Designing a nanobody against a bAvd-like domain-containing protein

A helical surface that mixes oily and charged groups poses a chemical problem: a binder must cover the nonpolar parts without stripping water from polar groups it cannot pair with. The site on this bAvd-like domain-containing protein was such a surface.

Target sequence: MENEIPLFGHWYEFVKWLLDKTEKFPRKARFTFSNRIDNLVLDIMEWIVDARYSKKKKESLRRIDLGISRLRIHLRLCHDKRYLDNKGYEFASKQIIEAGKMVGGWRKQQGW

Starting nanobody: QVQLVESGGGLVQAGGSLRLSCAASGYTSGISAYGWFRQAPGKEREGVAAMFLSPGLTLYADSVKGRFTISRDKGKNTVYLQMDSLKPEDTATYYCAAYMFIGPGEQEVQWGQGTQVTVSS

The predicted pose of the binder on its target:
């Protein structure tokens, strides 16, 4: 729980910020990047909750790690397509790295 | 800026109950979540229960689920941990924590001094 509370709070605040950004993407990007990113970050938030309540903690933490890696790719493409500016991309990248560190700490507590 | 004071610890027989209190003072309007933690001698501190004030989510460690209940009296800025069906394994110092989620990448945490709970067999 020492890693769970900060991770949930961090991701919750990040999701609020990111959904505001993807909402403003050009219309042509909504069915590809916005929709995909929105679903992925919401799934990650649900997996953080699942890891807390489930005996399948290892599987949930693995899903979070994979989801973060996929999100990095989508955000890089959004940046390359100019849907995110340099400041937005750098900020999002930092938040993902911080989340990854918290997941890593959680896995260590579990002996993984 | 936030101060937390735990109370309600003590000695109790196995199967018994205790209610811990965590009174928050100072800049309490900035608190986003509360947590209860415990640490037994020679062990790492572990999370027991948490309450997020928005969206109103509560979390429990598997070892205490169904036995412990976190609740809040917002009029008194006090968070409680009701501990029922206590076991000797619940013996530990219990700590309250308050979390301020200011924004992405901005978090602060304050800890209380702890209150001892001892469960005899």
């Amino acid at each position: 729980m020492e890693n769970e509370i900060p991770l949930f709070g961090h991701w919750y605040e990040f999701v609020k910020w990111l959904l505001d950004k993807t909402e403003k993407f050009p219309r042509k990007a909504r069915f590809t990047f916005s929709n995909r990113i929105d679903n992925l970050v919401l799934d990650i938030m649900e997996w953080i909750v699942d890891a807390r309540y489930s005996k399948k903690k290892k599987e949930s933490l693995r899903r979070i790690d994979l989801g973060i890696s996929r999100l990095r790719i989508h955000l890089r493409l959004c940046h390359d397509k100019r849907y995110l500016d340099n400041k937005g991309y750098e900020f999002a990248s930092k938040q993902i790295i911080e989340a990854g560190k918290m997941v890593g700490g959680w896995r260590k507590q579990q002996g993984w | 800026q936030v101060q937390l004071v735990e109370s309600g610890g003590g000695l109790v027989q196995a199967g018994g109950s205790l209610r811990l209190s965590c009174a928050a003072s100072g800049y309490t309007s900035g608190i986003s979540a509360y947590g209860w933690f415990r640490q037994a001698p020679g062990k790492e501190r572990e999370g027991v229960a948490a309450m997020f004030l928005s969206p109103g989510l509560t979390l429990y460690a598997d070892s205490v689920k169904g036995r412990f209940t976190i609740s809040r009296d917002k009029g008194k800025n006090t968070v409680y941990l009701q501990m029922d069906s206590l076991k000797p394994e619940d013996t530990a110092t219990y700590y309250c924590a308050a979390y301020m989620f200011i924004g992405p990448g901005e978090q602060e945490v304050q800890w209380g001094q702890g209150t001892q709970v001892t469960v005899s067999s």

Numbering is sequential along each chain and follows no antibody scheme. In the starting model, the binder's CDR2 and CDR3 loops and nearby framework met target residues ranging from hydrophobic I5 and F8 to charged E2 and R52. Every structure, gain, loss and neutral result below was computed rather than measured. The starting nanobody was the first running best.

Variant 1. What L59I/F101Y did to predicted binding was reduce it. Binder L59 had rested against target R52 and Y53, and binder F101 against target I5 and G9. The substitutions moved a branch point and added a hydroxyl, but the variant could not be placed reliably, so contacts did not explain the loss. Neither was kept.

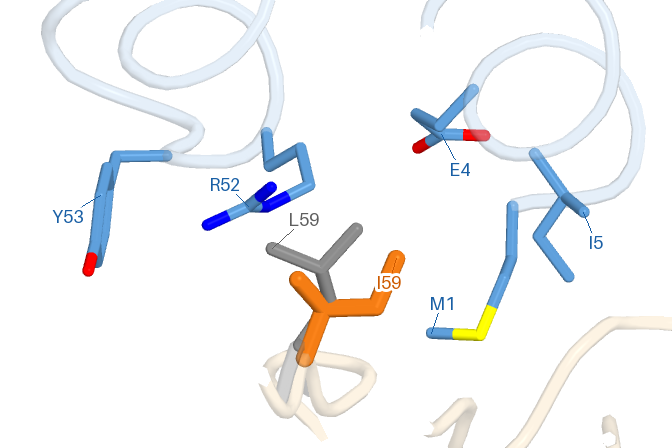
L59I beside target R52 and Y53, with the old side chain gray, the new one orange and target residues blue. The close-ups each come from a single predicted structure, whose polar contacts are dashed; a bond that most other predictions lack is treated as absent in the text.

Variant 2. Under Y99W/Q107Y, the modelled interaction was essentially unaffected. Binder W99 still touched target I5 but no longer P6, while binder Y107 lay against P6 without glutamine's hydrogen bond to its backbone. Binder F101 gained contact with P6, perhaps offsetting those losses. The running best stood.

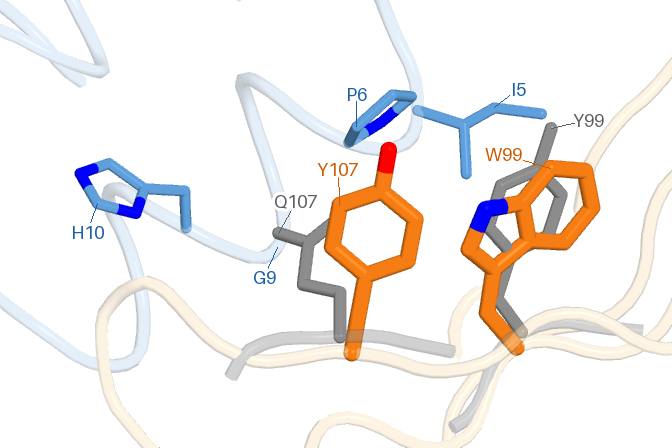
Y99W/Q107Y near target I5, P6, G9 and H10.

Variant 3. Predicted affinity after Y99A/P104Y/G105S was reduced. Binder Y99 had covered target I5 and P6, binder P104 had nestled among target residues including F14, W17 and F91, and the backbone of binder G105 had hydrogen-bonded to target Q95. Removing a ring or reshaping CDR3 could have been responsible. No dependable complex emerged, and the variant was dropped.

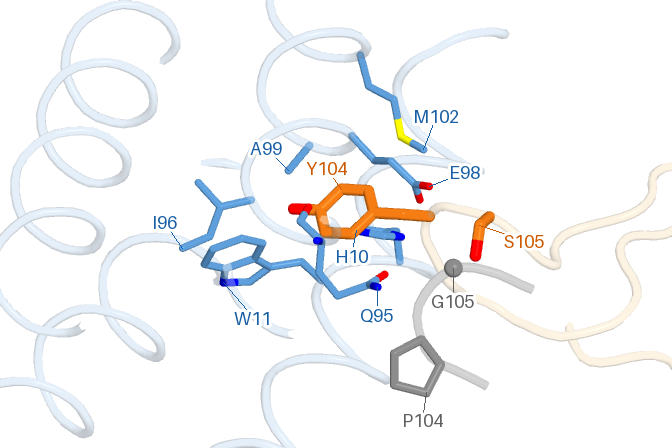
P104Y/G105S overlaid on the earlier pose, near target H10, Q95 and M102.

Variant 4. The computed effect of G35V/L59E was to weaken binding. Binder G35 had only grazed target I5, and valine added bulk there. Glutamate at binder position 59 might seem a natural partner for target R52, but leucine probably used the arginine's hydrocarbon stem. Without a trustworthy placement the cause stayed open, and both were discarded.

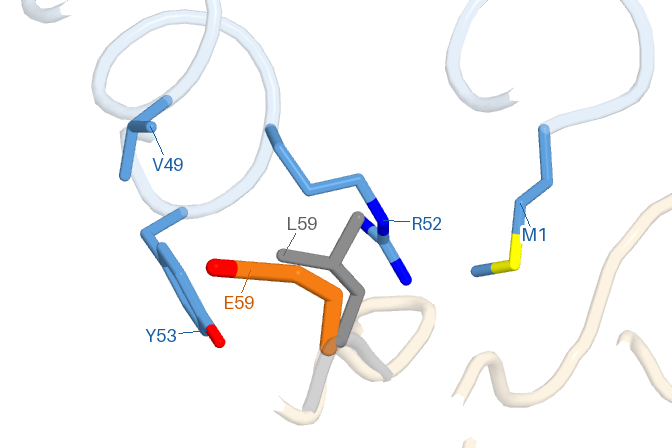
L59E overlaid on the earlier pose, near target V49, R52 and Y53.

Variant 5. Under A50G/F52I/F101G, interaction was predicted to be disfavoured. All three original residues had touched target I5, with binder F52 also reaching target F8 and binder F101 target G9. Shrinking them together probably removed much of the nonpolar cover over this helix. The variant had no clear binding geometry and was set aside.

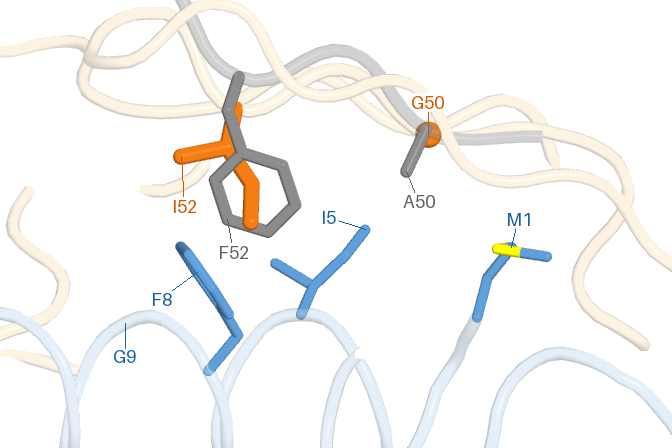
A50G/F52I beside target I5, F8 and G9.

Variant 6. Expected affinity after L59H/F101T was lower. Histidine brought a polar ring where leucine had met target R52 and Y53, and threonine offered target I5 and G9 much less surface than phenylalanine. Either could have hurt, but the new contacts were uncertain. The starting design remained the running best.

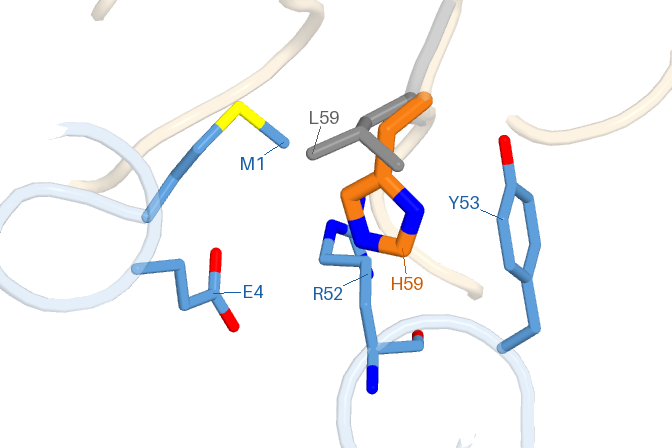
L59H overlaid on the earlier pose, near target E4, R52 and Y53.

Variant 7. What L59D/Y99N did to modelled binding was weaken it. Short polar side chains replaced the leucine beside target R52 and Y53 and the ring over target I5 and P6. Lost nonpolar contact was a plausible cause, though no reliable structure showed it. Neither substitution was retained.

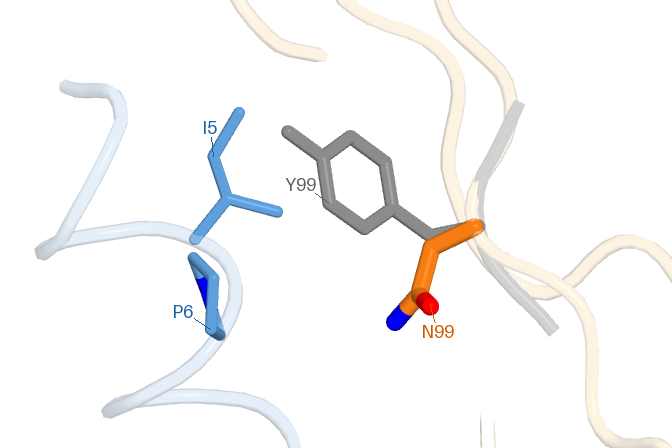
Y99N overlaid on the earlier pose, near target I5 and P6.

Variant 8. Under S32F/F101Y, the predicted interaction was strongly favoured. Binder S32 had lacked a steady partner, whereas F32 lay against target G9. Binder Y101 kept the G9 contact, hydrogen-bonded to that residue's backbone and exchanged target I5 for E13. Glycine leaves a helix's backbone exposed, which probably suited flat rings and a hydroxyl. The gain came although binder P104 lost target E13 and binder G105 lost its bond to target Q95. This became the running best. Since F101Y also appeared in variant 1, its companions evidently mattered.

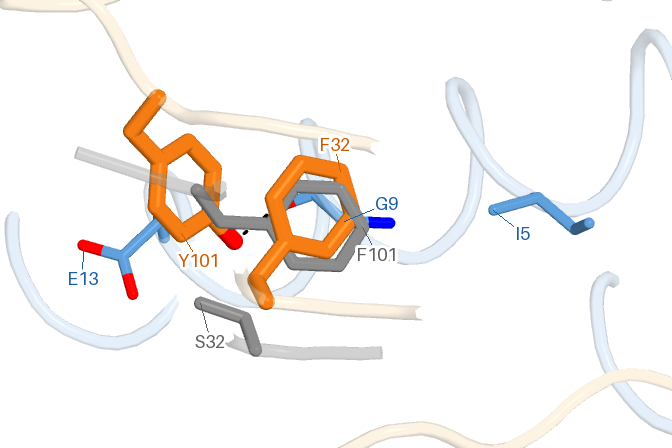
S32F/F101Y beside target I5, G9 and E13.

Variant 9. Computed affinity after L57R/Y99E/G105I was sharply reduced. Binder L57 and Y99 had covered hydrophobic target residues, including F8 and I5, where charges would be costly to bury. Isoleucine also added bulk where binder G105 had skimmed target H10, F91 and Q95. No convincing complex separated these possibilities, and all three were dropped.

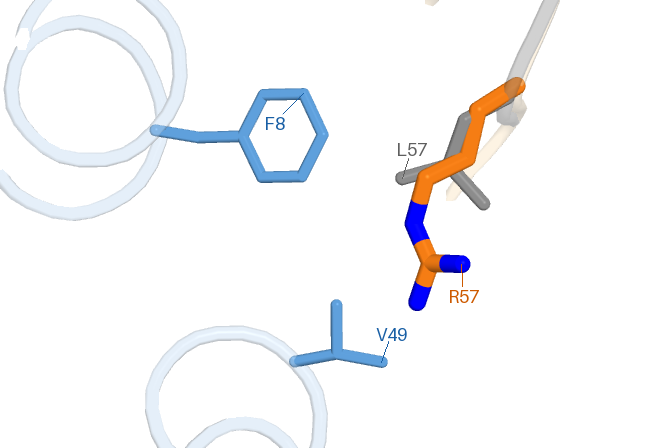
L57R overlaid on the earlier pose, near target F8 and V49.

Variant 10. The predicted effect of F52L/L59Y was to reduce binding greatly. Binder F52 had spanned target I5 and F8, and binder L59 had leaned on target R52. Leucine may have been too small for the first site, or tyrosine too large for the second. The variant's placement was unresolved, and the running best stood.

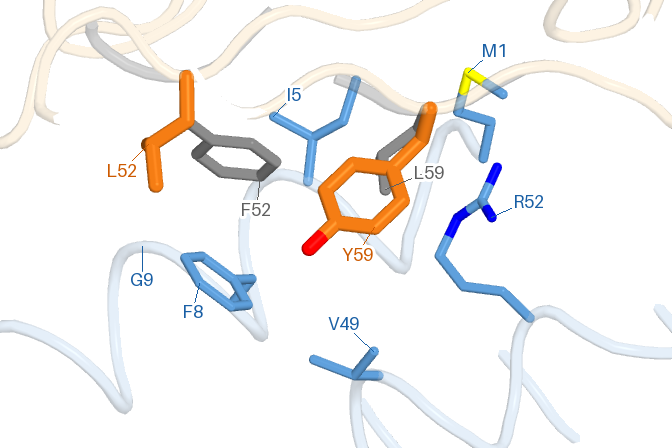
F52L/L59Y overlaid on the earlier pose, near target I5, F8 and R52.

Variant 11. Under S54D/P55V/M100L, the modelled interaction was favoured. In the running best, binder P55 had touched target F8, whereas V55 reached both F8 and Y12. Binder S54 had brushed target Y12, but D54 had no steady contact, and neither residue at position 100 had one. Valine's wider cover of the aromatic pair was a plausible explanation, though it was not tested alone. All three were carried forward.

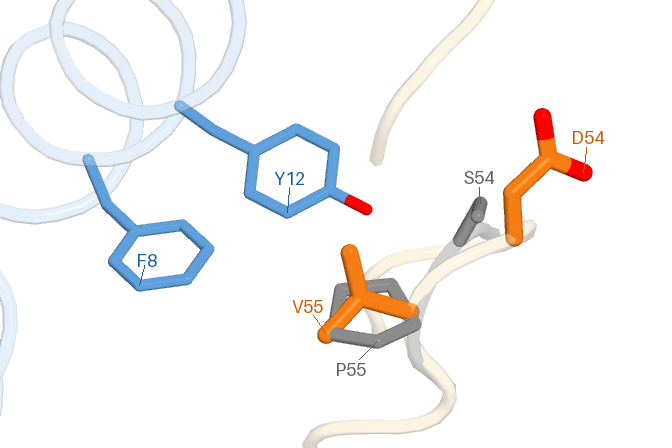
S54D/P55V beside target F8 and Y12.

Variant 12. Predicted affinity after G30R/L59I/V109S was about the same. Binder I59 met target M1, E4 and R52, just as leucine did in the running best, consistent with their similar size and chemistry. Binder positions 30 and 109 had no lasting target contact before or after. None was adopted.

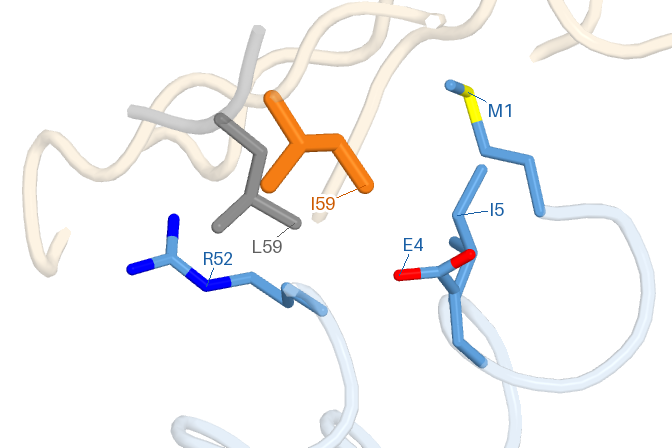
L59I beside target M1, E4, I5 and R52.

Variant 13. What G30R/L59I did to computed binding was essentially nothing. Binder I59 again preserved leucine's contacts, and binder R30 found no steady partner. Comparison with variant 12 suggested that V109S mattered little here. L59I appeared tolerable in this setting, so variant 1 could not be read as a general verdict on it. The running best was unchanged.

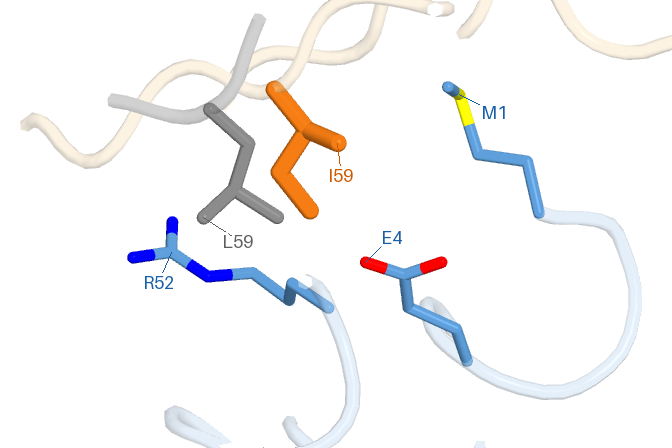
L59I beside target M1, E4 and R52.

Variant 14. Under Y101K/P104R, the expected interaction was disfavoured. Binder K101 formed a salt bridge with target E13 but lost both the packing and the hydrogen bond at target G9. Binder R104 kept proline's contact with target F91, and binder T58 gained a backbone hydrogen bond to target Y53. The new polar bonds may not have repaid the loss at G9, or removing proline may have loosened CDR3. Neither substitution was kept.

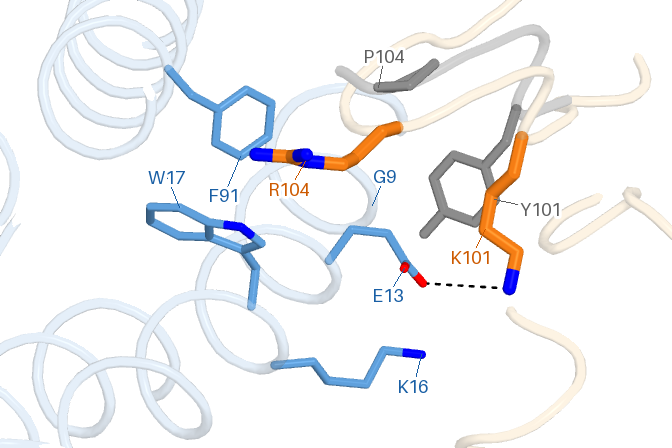
Y101K/P104R beside target G9, E13 and F91.

Variant 15. Modelled affinity after L57T/G105I was far lower. Threonine offered less nonpolar surface than the leucine that had met target F8, while isoleucine may have crowded target H10, F91 and Q95 or strained a turn that needed glycine. The variant could not be positioned with confidence and was discarded.

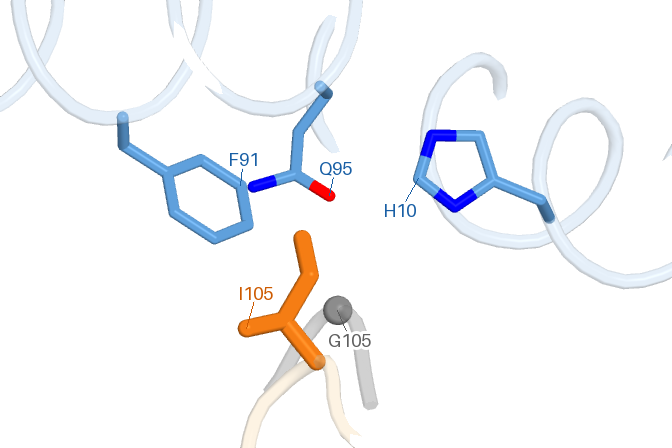
G105I overlaid on the earlier pose, near target H10, F91 and Q95.

Variant 16. What Y34M/V109S did to predicted binding was improve it. Neither position touched the target steadily before or after, so contacts did not explain the gain. The earlier neutrality of V109S pointed tentatively to Y34M, perhaps acting through loop shape, but it was never tested alone. Both entered the running best.

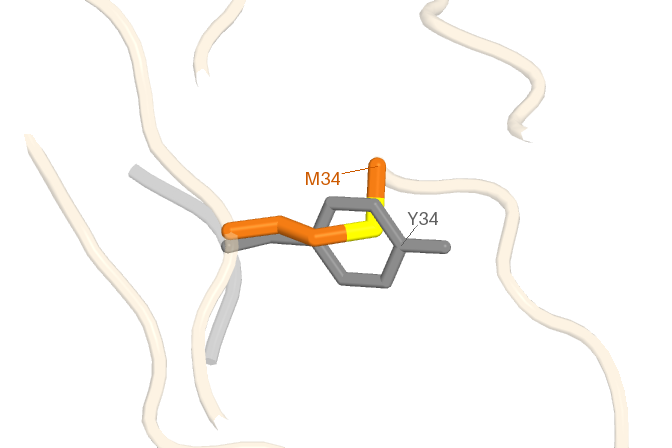
Y34M, with no target residue close enough to be drawn.

Variant 17. Under L59F/Y99M, the computed interaction was strongly disfavoured. Binder L59 had fitted among target M1, E4 and R52, where a rigid ring may have been too bulky. Methionine may also have covered target I5 less well than binder Y99 had. No secure binding geometry was found, and both were dropped.

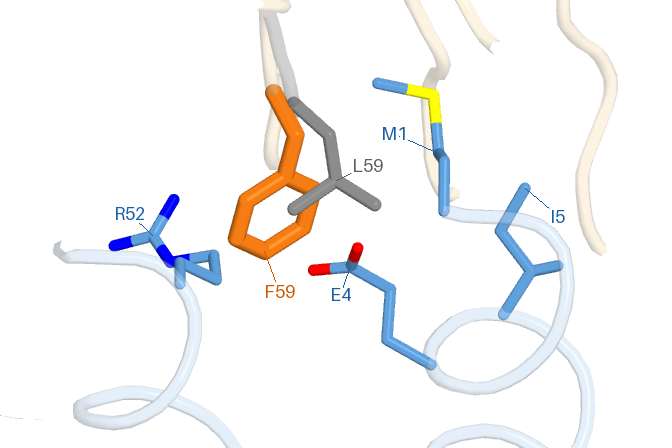
L59F overlaid on the earlier pose, near target M1, E4 and R52.

Variant 18. Predicted affinity after F52T/Y101Q/G105L was greatly reduced. The substitutions removed the ring over target I5 and F8, removed the tyrosine bonded to target G9, and added bulk near target H10, F91 and Q95. Any could have contributed, and the complex was too uncertain to tell. The running best stood.

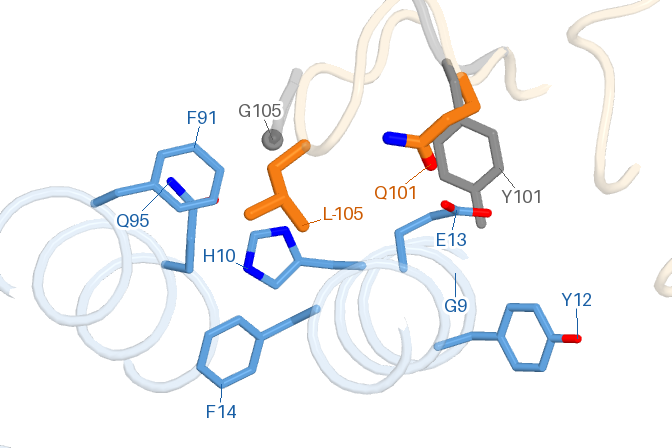
Y101Q/G105L near target G9, H10, E13, F91 and Q95.

The best design overall was variant 16, carrying S32F/Y34M/S54D/P55V/M100L/F101Y/V109S. It was predicted to bind far better than the start, with moderate confidence in the modelled interface.

Final sequence: QVQLVESGGGLVQAGGSLRLSCAASGYTSGIFAMGWFRQAPGKEREGVAAMFLDVGLTLYADSVKGRFTISRDKGKNTVYLQMDSLKPEDTATYYCAAYLYIGPGEQESQWGQGTQVTVSS

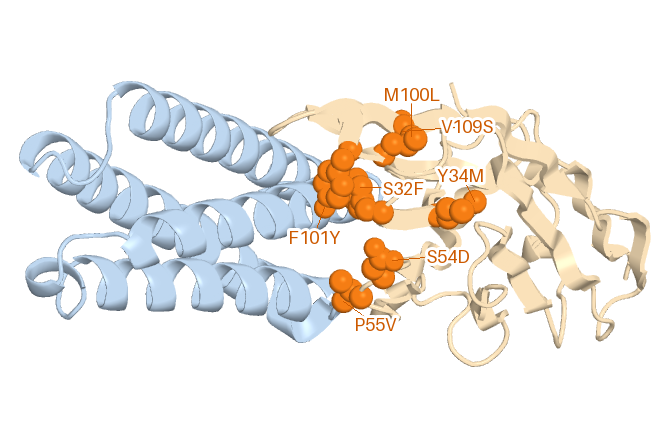
The final complex, with the target pale blue, the binder pale orange and side chains that differ from the start as orange spheres.

For this target, the predictions favoured nonpolar cover along the first helix. Binder A50, F52 and Y99 met target I5, and binder F52, V55 and L57 met target F8, with V55 extending to target Y12. Over target G9, they favoured the aromatic pair of binder F32 and Y101, the tyrosine also bonding to the backbone. Binder position 59 suited a medium aliphatic side chain: leucine or, in a later background, isoleucine. Around this core, binder P104 touched target F91, binder R45 formed a salt bridge with target E2, and binder T58, D62 and Q107 hydrogen-bonded to target R52, S54 and P6, respectively.

The predictions disfavoured variants that removed the rings at binder positions 52, 99 or 101, made 57 polar or charged, made 59 acidic or aromatic, replaced P104 with a large residue, or gave G105 a side chain. Because these substitutions came in combinations, each warning is an inference. Overall, the models favoured keeping close aromatic and aliphatic contact with the helix over trading it for charge.